Interviewer: What surface of the target does the binder cover?

Designer: A patch of loops, with neighboring helix and strand residues, on 7,8-dihydroneopterin aldolase from Acidobacteriota. It mixes hydrophobic side chains with charged ones. All structures and binding effects here are computed, and none has been checked by experiment.

Interviewer: The target sequence is MDQVILSGARLQARIGVTEQERAQPQELVVDVELAVDTREAARTDDLRFSIDYAAVWRKLESVAGLQPYALVETLAERIAAAILEEFPAEAVRVLVRKPGALRSERVDWAGVGITRRRGD

The binder, a nanobody, starts as QVQLVETGGGLVQPGGSLRLSCTASGFNISNFYMTWYRQAPGKQRELVAVISPDGSDTNYTDSVRGRFTISRDNTKNMVYLQMNSLKPEDTAVYYCNVLGFSSWGQGTQVTVSS

Computed backbone of the complex, before any changes:
Amino acid sequence: MDQVILSGARLQARIGVTEQERAQPQELVVDVELAVDTREAARTDDLRFSIDYAAVWRKLESVAGLQPYALVETLAERIAAAILEEFPAEAVRVLVRKPGALRSERVDWAGVGITRRRGD
Amino acid sequence: QVQLVETGGGLVQPGGSLRLSCTASGFNISNFYMTWYRQAPGKQRELVAVISPDGSDTNYTDSVRGRFTISRDNTKNMVYLQMNSLKPEDTAVYYCNVLGFSSWGQGTQVTVSS
């Protein structure tokens, strides 16, 4: 399955299970992969037949900034739902990485990866 | 769940007309480009027509231009293909889809025979 990919999107979000964690925005790193057949876009060389990745980025920023979140799982679900509502992807993979989540030199990040399809 | 169901196919004589319908369920088509494709036996599936989300922009493959008309009714979540002046070469299974989707419904058979 072909994909349109936005990798390494740096988003500011108020995230965490404690009020202290949510008091200040934290940087999250988000990847999204949108399952879509890209052949018609390539044949026509016309953005109307593809997914505008700048629009995808603006949607990610909007969802991340909409409210505080306790869990990265909640943010990932909201991102997936928003992508499927607005863009013609059959499925979306969302990876949300929270760098330094364990405050350990042995772990670089913790996070969640989800895959959602229309009708899930 | 999410489905696109094609109806309206049948057997017609050359020069005849048919109107195909596509009913979407489980999601709203109003934000998406919608398409009709067809696949004749032994051939690859080919794009026939495309329509913009609000219906204001349409395009057709050359072999059907002037004979087929794609339309949509977003309030009913439906897409249509009016096929006039049918030719034996139009014989195929016709499929409705969102532009960019790779999952296909059952389609509806159109057979044009002399």

With each chain numbered sequentially, how do they meet?

Designer: The binder's F32 in CDR1 and F101 in CDR3 both rest against target P88 and R118, and CDR3's S102 and S103 hydrogen-bond to target E90. This design is our reference until a candidate beats it.

Interviewer: What happens with Y33→M, D57→S and S102→R in the binder?

Designer: Computed binding goes down, with no reliable pose. In the reference, Y33 lies against target R48 and CDR2's D57 forms a salt bridge with it. Serine cannot keep that charge pairing, but any of the mutations could be responsible.

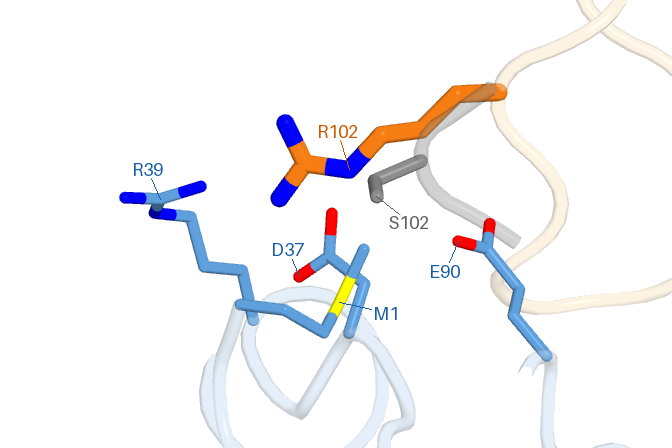
S102→R near target M1, D37, R39 and E90, with the old side chain gray, the new one orange and target residues blue. In every panel, a dashed line is a polar contact in that particular model; only those that persist from model to model count as bonds in the text.

Interviewer: And D57→R with S103→R?

Designer: That candidate is predicted to bind worse, and its placement is uncertain. Arginine at 57 would face target R48 with a like charge, while 103 gives up the hydroxyl that bonds to target E90.

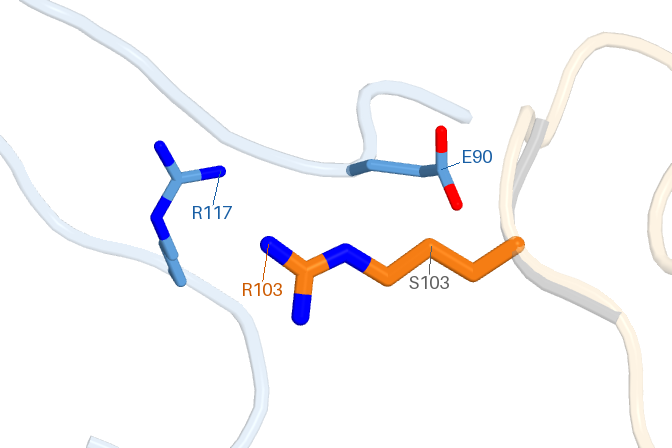
S103→R laid onto the reference pose, with target E90 and R117.

Interviewer: What about S102→A alone?

Designer: It comes out ahead in the prediction and becomes the reference. Alanine keeps the backbone hydrogen bond to target E90 and trades the side-chain one for packing against target M1. Framework Y37 also gains a hydrogen bond to target E40. The serine's hydroxyl seems dispensable.

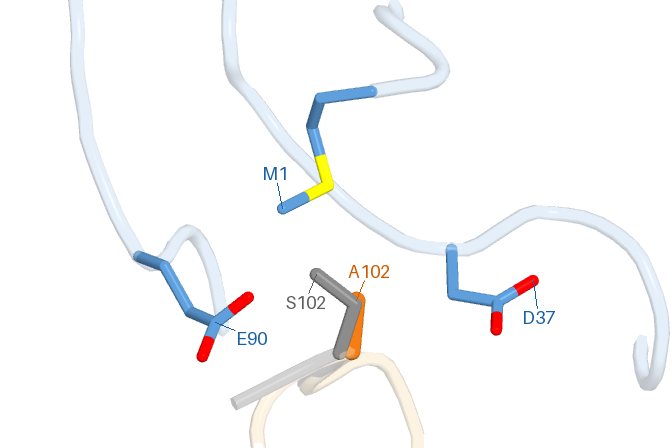
S102→A with target M1, D37 and E90.

Interviewer: G100→L, in CDR3?

Designer: Predicted affinity is about the same, so the reference stands. Leucine retains glycine's backbone hydrogen bond to target D37 and adds contact with target V36, S50, I51 and P88. The contacts don't explain why this brings no gain.

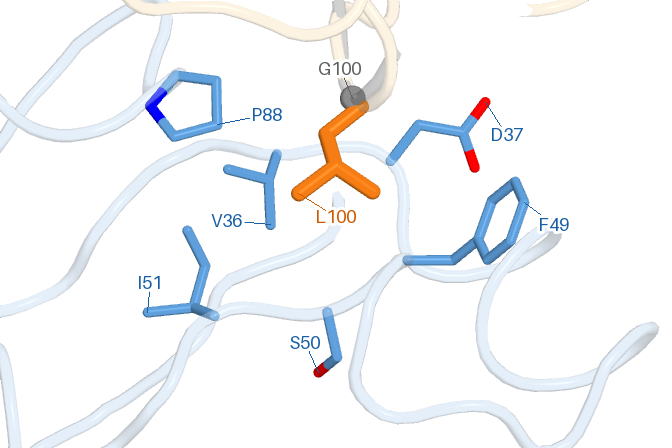
G100→L among target V36, D37, F49, S50, I51 and P88.

Interviewer: How does N59→S in CDR2 fare?

Designer: Computed binding holds level, and the mutation is set aside. Asparagine has no lasting contact with the target, and serine only grazes target R48.

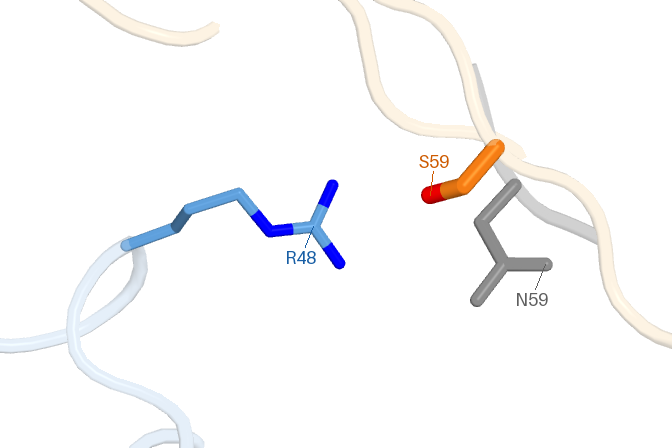
N59→S beside target R48.

Interviewer: Take F32→L, Y33→R and L99→G together.

Designer: Predicted affinity is far lower, with no dependable pose. F32 normally covers target F87, P88 and R118, and CDR3's L99 meets target E40 and F49. Shrinking both probably costs packing, while arginine at 33 would put a positive charge near target R48.

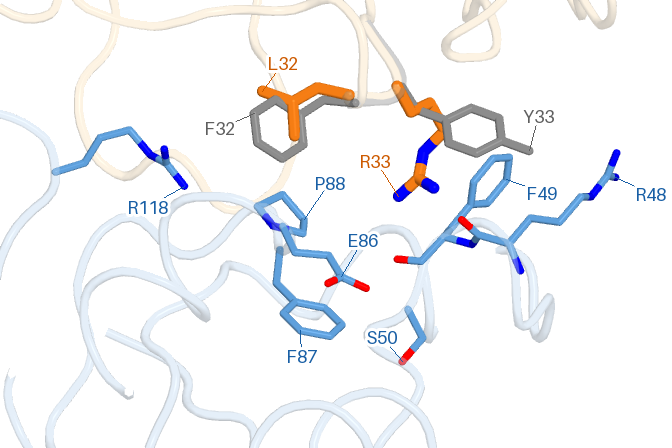
F32→L and Y33→R laid onto the reference pose, near target R48, F49, F87, P88 and R118.

Interviewer: F32→I with F101→Y?

Designer: This falls far behind in the prediction, and no convincing pose emerges. Both rings that rest on target P88 and R118 change. Isoleucine lacks a flat face and tyrosine adds a hydroxyl to accommodate, so either might spoil the fit.

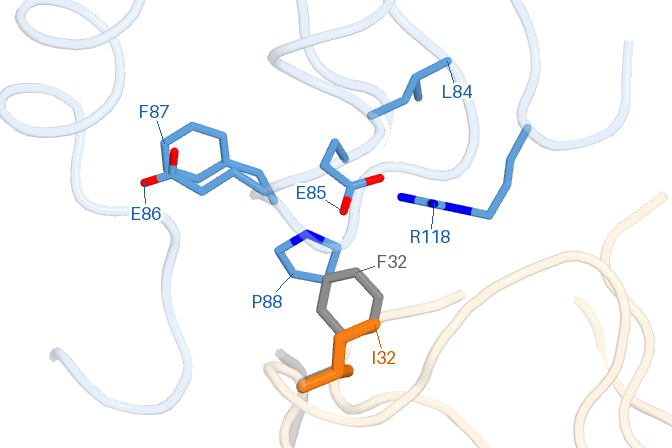
F32→I laid onto the reference pose, near target F87, P88 and R118.

Interviewer: And F32→D, V50→I and F101→Y?

Designer: Computed binding drops sharply, again without a trustworthy pose. CDR2's V50 touches target F49 in the reference, and isoleucine is a mild substitute. Aspartate against target F87 and P88 looks harsher, since burying charge is costly, but F101→Y remains a suspect.

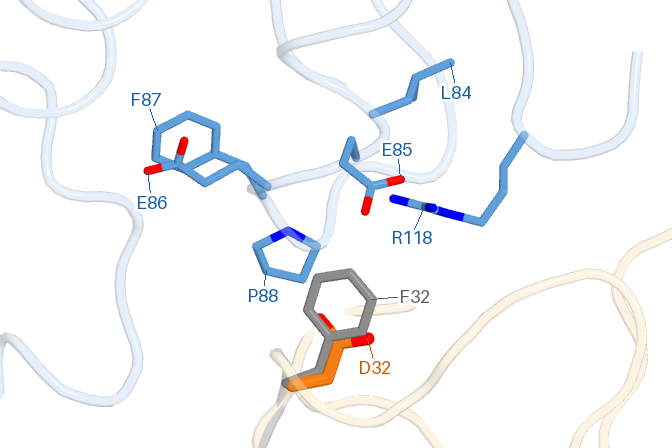
F32→D laid onto the reference pose, near target F87, P88 and R118.

Interviewer: What does G100→L do alongside A102→R?

Designer: The pair is predicted to bind better and becomes the reference. L100 nestles among target V36, F49, S50, I51 and P88. R102 keeps alanine's contacts with target M1 and E90 and also reaches V36 and D37. The binder loses the D57 salt bridge, the Y37 hydrogen bond and V50's packing, while framework L47 picks up target F49. Since leucine alone is neutral, arginine seems to make the difference, perhaps by suiting these acidic surroundings, though it may need the leucine.

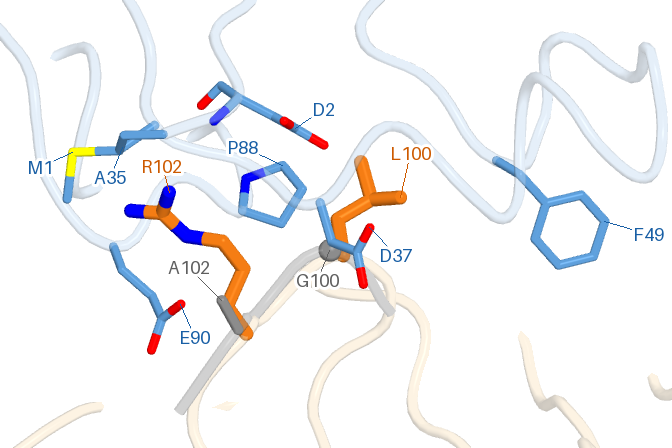
G100→L and A102→R with target M1, D2, D37, F49, P88 and E90.

Interviewer: From there, L100→A, R102→G and S103→T?

Designer: The candidate is predicted to bind much worse and cannot be placed reliably. Alanine would leave leucine's hydrophobic niche largely empty, glycine has no side chain to reach target M1 or D37, and threonine adds a methyl beside target E90. Their shares can't be separated.

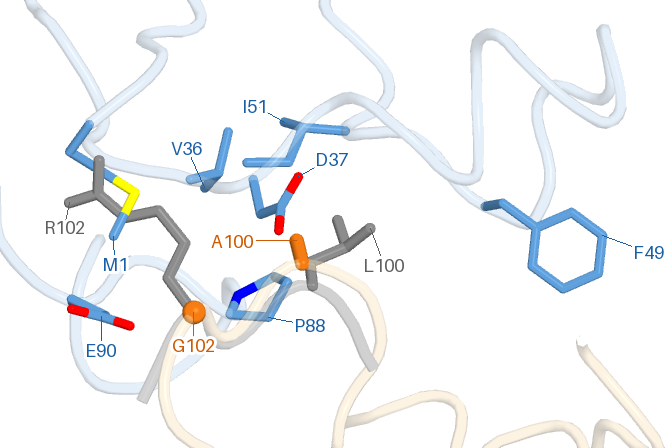
L100→A and R102→G with target M1, V36, D37, F49, I51 and E90.

Interviewer: F32→E, D57→Q and L100→A?

Designer: Predicted affinity is much lower, and the pose is unresolved. D57 now only brushes target R48, so I suspect the other mutations more, as both remove hydrophobic contact around target P88.

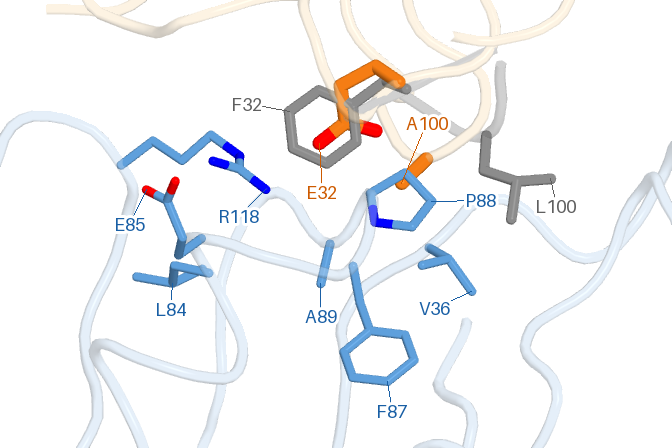
L100→A and F32→E laid onto the reference pose, near target V36, F87, P88 and R118.

Interviewer: V50→I by itself?

Designer: Computed binding is essentially unchanged, so valine stays. Neither side chain makes steady contact with the target here.

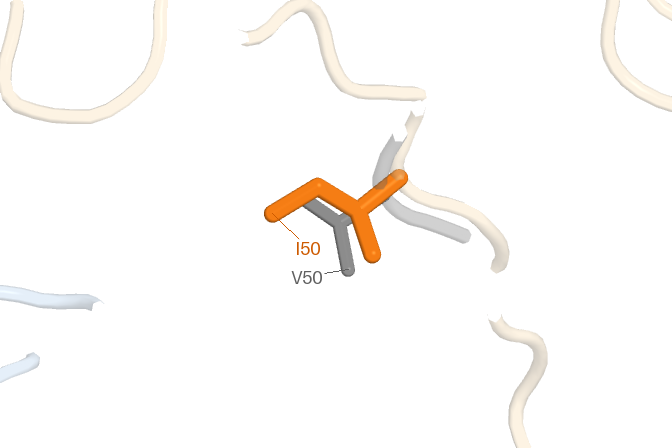
V50→I, with no target residue close enough to draw.

Interviewer: What about F32→Q, D57→Y and L100→I?

Designer: It comes out well behind in the prediction, lacking a credible pose. Glutamine puts a polar group where a ring lay on target F87, and tyrosine adds bulk near target R48. Isoleucine branches closer to the backbone than leucine and may fit differently beside target V36 and I51. No single cause is isolated.

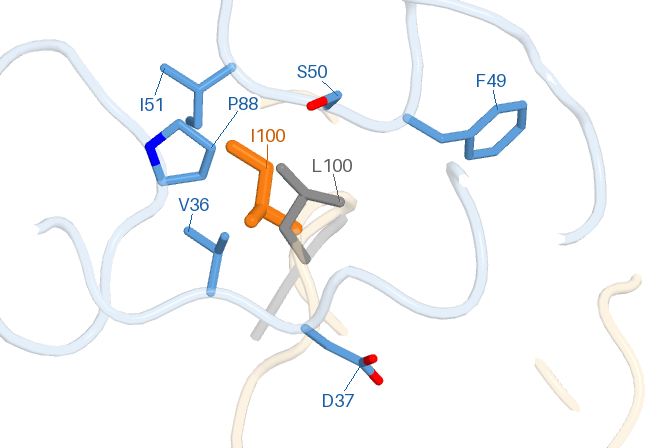
L100→I laid onto the reference pose, among target V36, D37, F49, I51 and P88.

Interviewer: Suppose V50→I and N59→S come with L99→V.

Designer: Computed binding goes up, making this the reference. Positions 50 and 59 go from no steady contact to I50 packing against target R48 and F49, and S59 hydrogen-bonding to R48. V99 keeps leucine's contact with target F49, and Y33 settles against R48, though L100 loses target S50 and R102 loses target V36. The smaller valine may let CDR2 approach, but it is never tried alone, so the credit belongs to the combination.

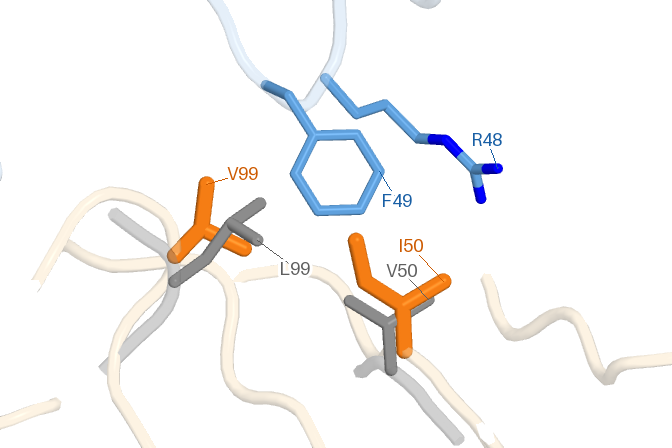
L99→V and V50→I with target R48 and F49.

Interviewer: F32→T, L100→Y and F101→N?

Designer: Predicted affinity falls steeply, and no pose is convincing. All these positions pack against target P88 in the reference. Two rings give way to small polar groups, and tyrosine may be too large for leucine's niche.

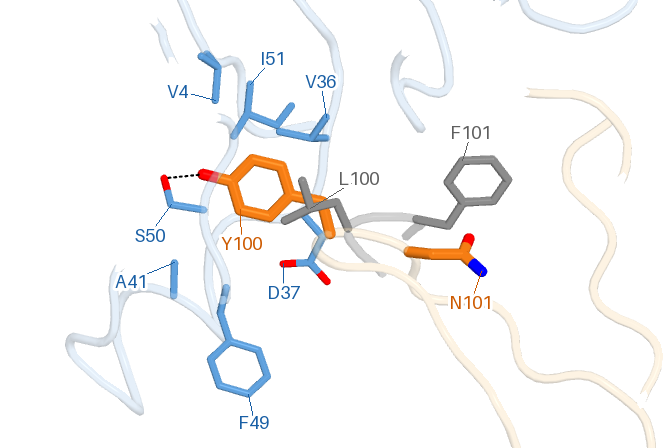
L100→Y and F101→N near target V36, D37, F49 and I51.

Interviewer: N31→T, I50→L and S103→Y?

Designer: This is predicted to bind far worse. In CDR1, threonine preserves asparagine's hydrogen bond to the backbone of target E85. But L50 keeps only target R48, losing F49, and Y103 loses both hydrogen bonds to target E90. Binder F32 also slips off target R118, and L100 regains target S50 but loses I51 and its backbone bond to D37, suggesting a wider shift.

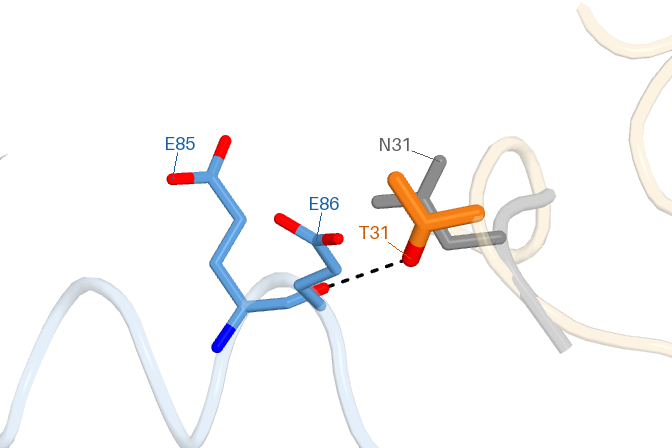
N31→T beside target E85 and E86.

Interviewer: What does L100→R do alone?

Designer: Computed binding plunges, and the pose becomes uncertain. Leucine sits among target V36, F49, I51 and P88, and that nonpolar setting probably cannot accommodate a long, charged side chain.

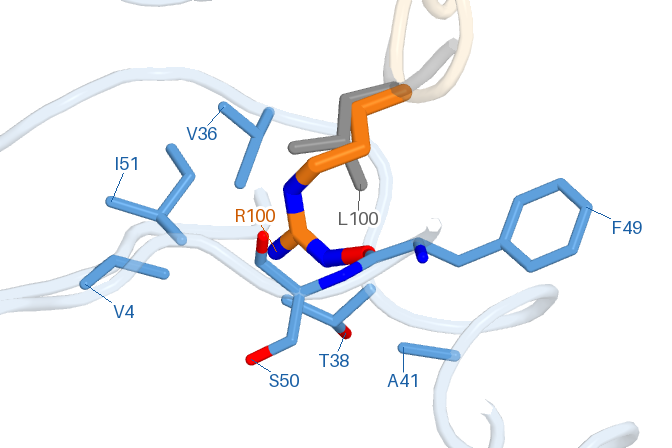
L100→R near target V36, F49, S50 and I51.

Interviewer: N31→R with S103→V?

Designer: The prediction puts it far behind. R31 swaps the hydrogen bond to target E85's backbone for packing and a salt bridge with that residue. V103 has no hydroxyl and scarcely reaches target E90, losing both bonds. That loss is a plausible cause, though the arginine isn't cleared.

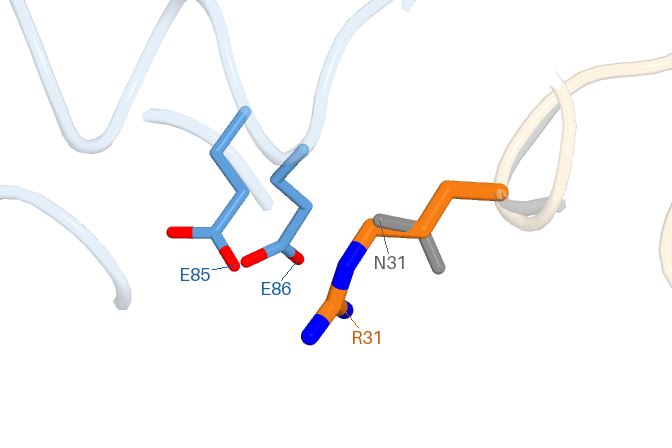
N31→R beside target E85 and E86.

Interviewer: And Y33→P?

Designer: Predicted affinity is lower. Proline loses tyrosine's packing against target R48 and may constrain CDR1. Binder V99 gains contact with target P88, while R102 moves from one like charge, target R39, to another, R117.

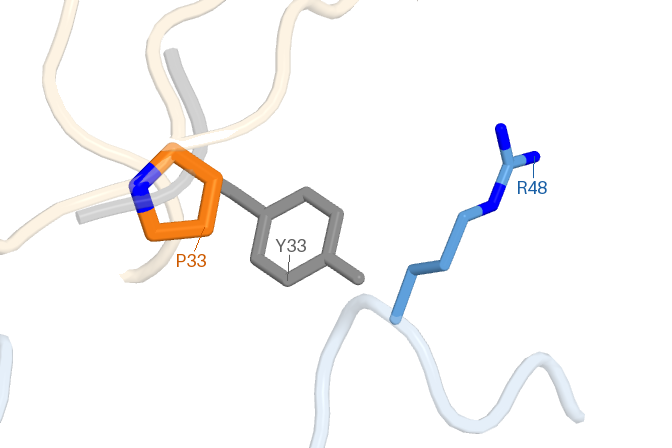
Y33→P beside target R48.

Interviewer: Which design is best overall?

Designer: The one carrying V50→I, N59→S, L99→V, G100→L and S102→R. It is predicted to bind far better than the start, with moderate confidence in the interface. Its sequence is QVQLVETGGGLVQPGGSLRLSCTASGFNISNFYMTWYRQAPGKQRELVAIISPDGSDTSYTDSVRGRFTISRDNTKNMVYLQMNSLKPEDTAVYYCNVVLFRSWGQGTQVTVSS

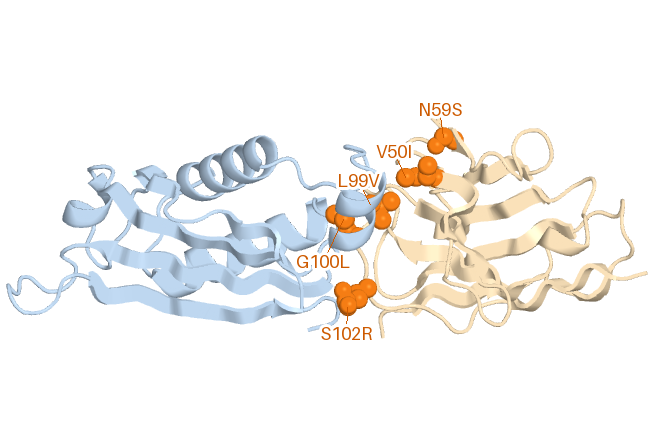
The final complex, target pale blue and binder pale orange, with side chains that differ from the start as orange spheres.

Interviewer: So what does this target want from a binder?

Designer: The predictions favor leucine at binder position 100, among target V36, F49, I51 and P88, paired with arginine at 102, which forms a salt bridge with target D2 in the final model despite nearby R39. They favor keeping F32 and F101 over target P88 and R118, and S103 bonded to target E90, although those positions change only in combinations. Around target R48 and F49, they favor Y33 with I50, S59 and V99 as a set.

They argue most directly against arginine at 100 and proline at 33. More tentatively, they disfavor losing the ring at 32, altering the one at 101, or replacing the small hydroxyl side chain at 103, even when another mutation offers a new salt bridge.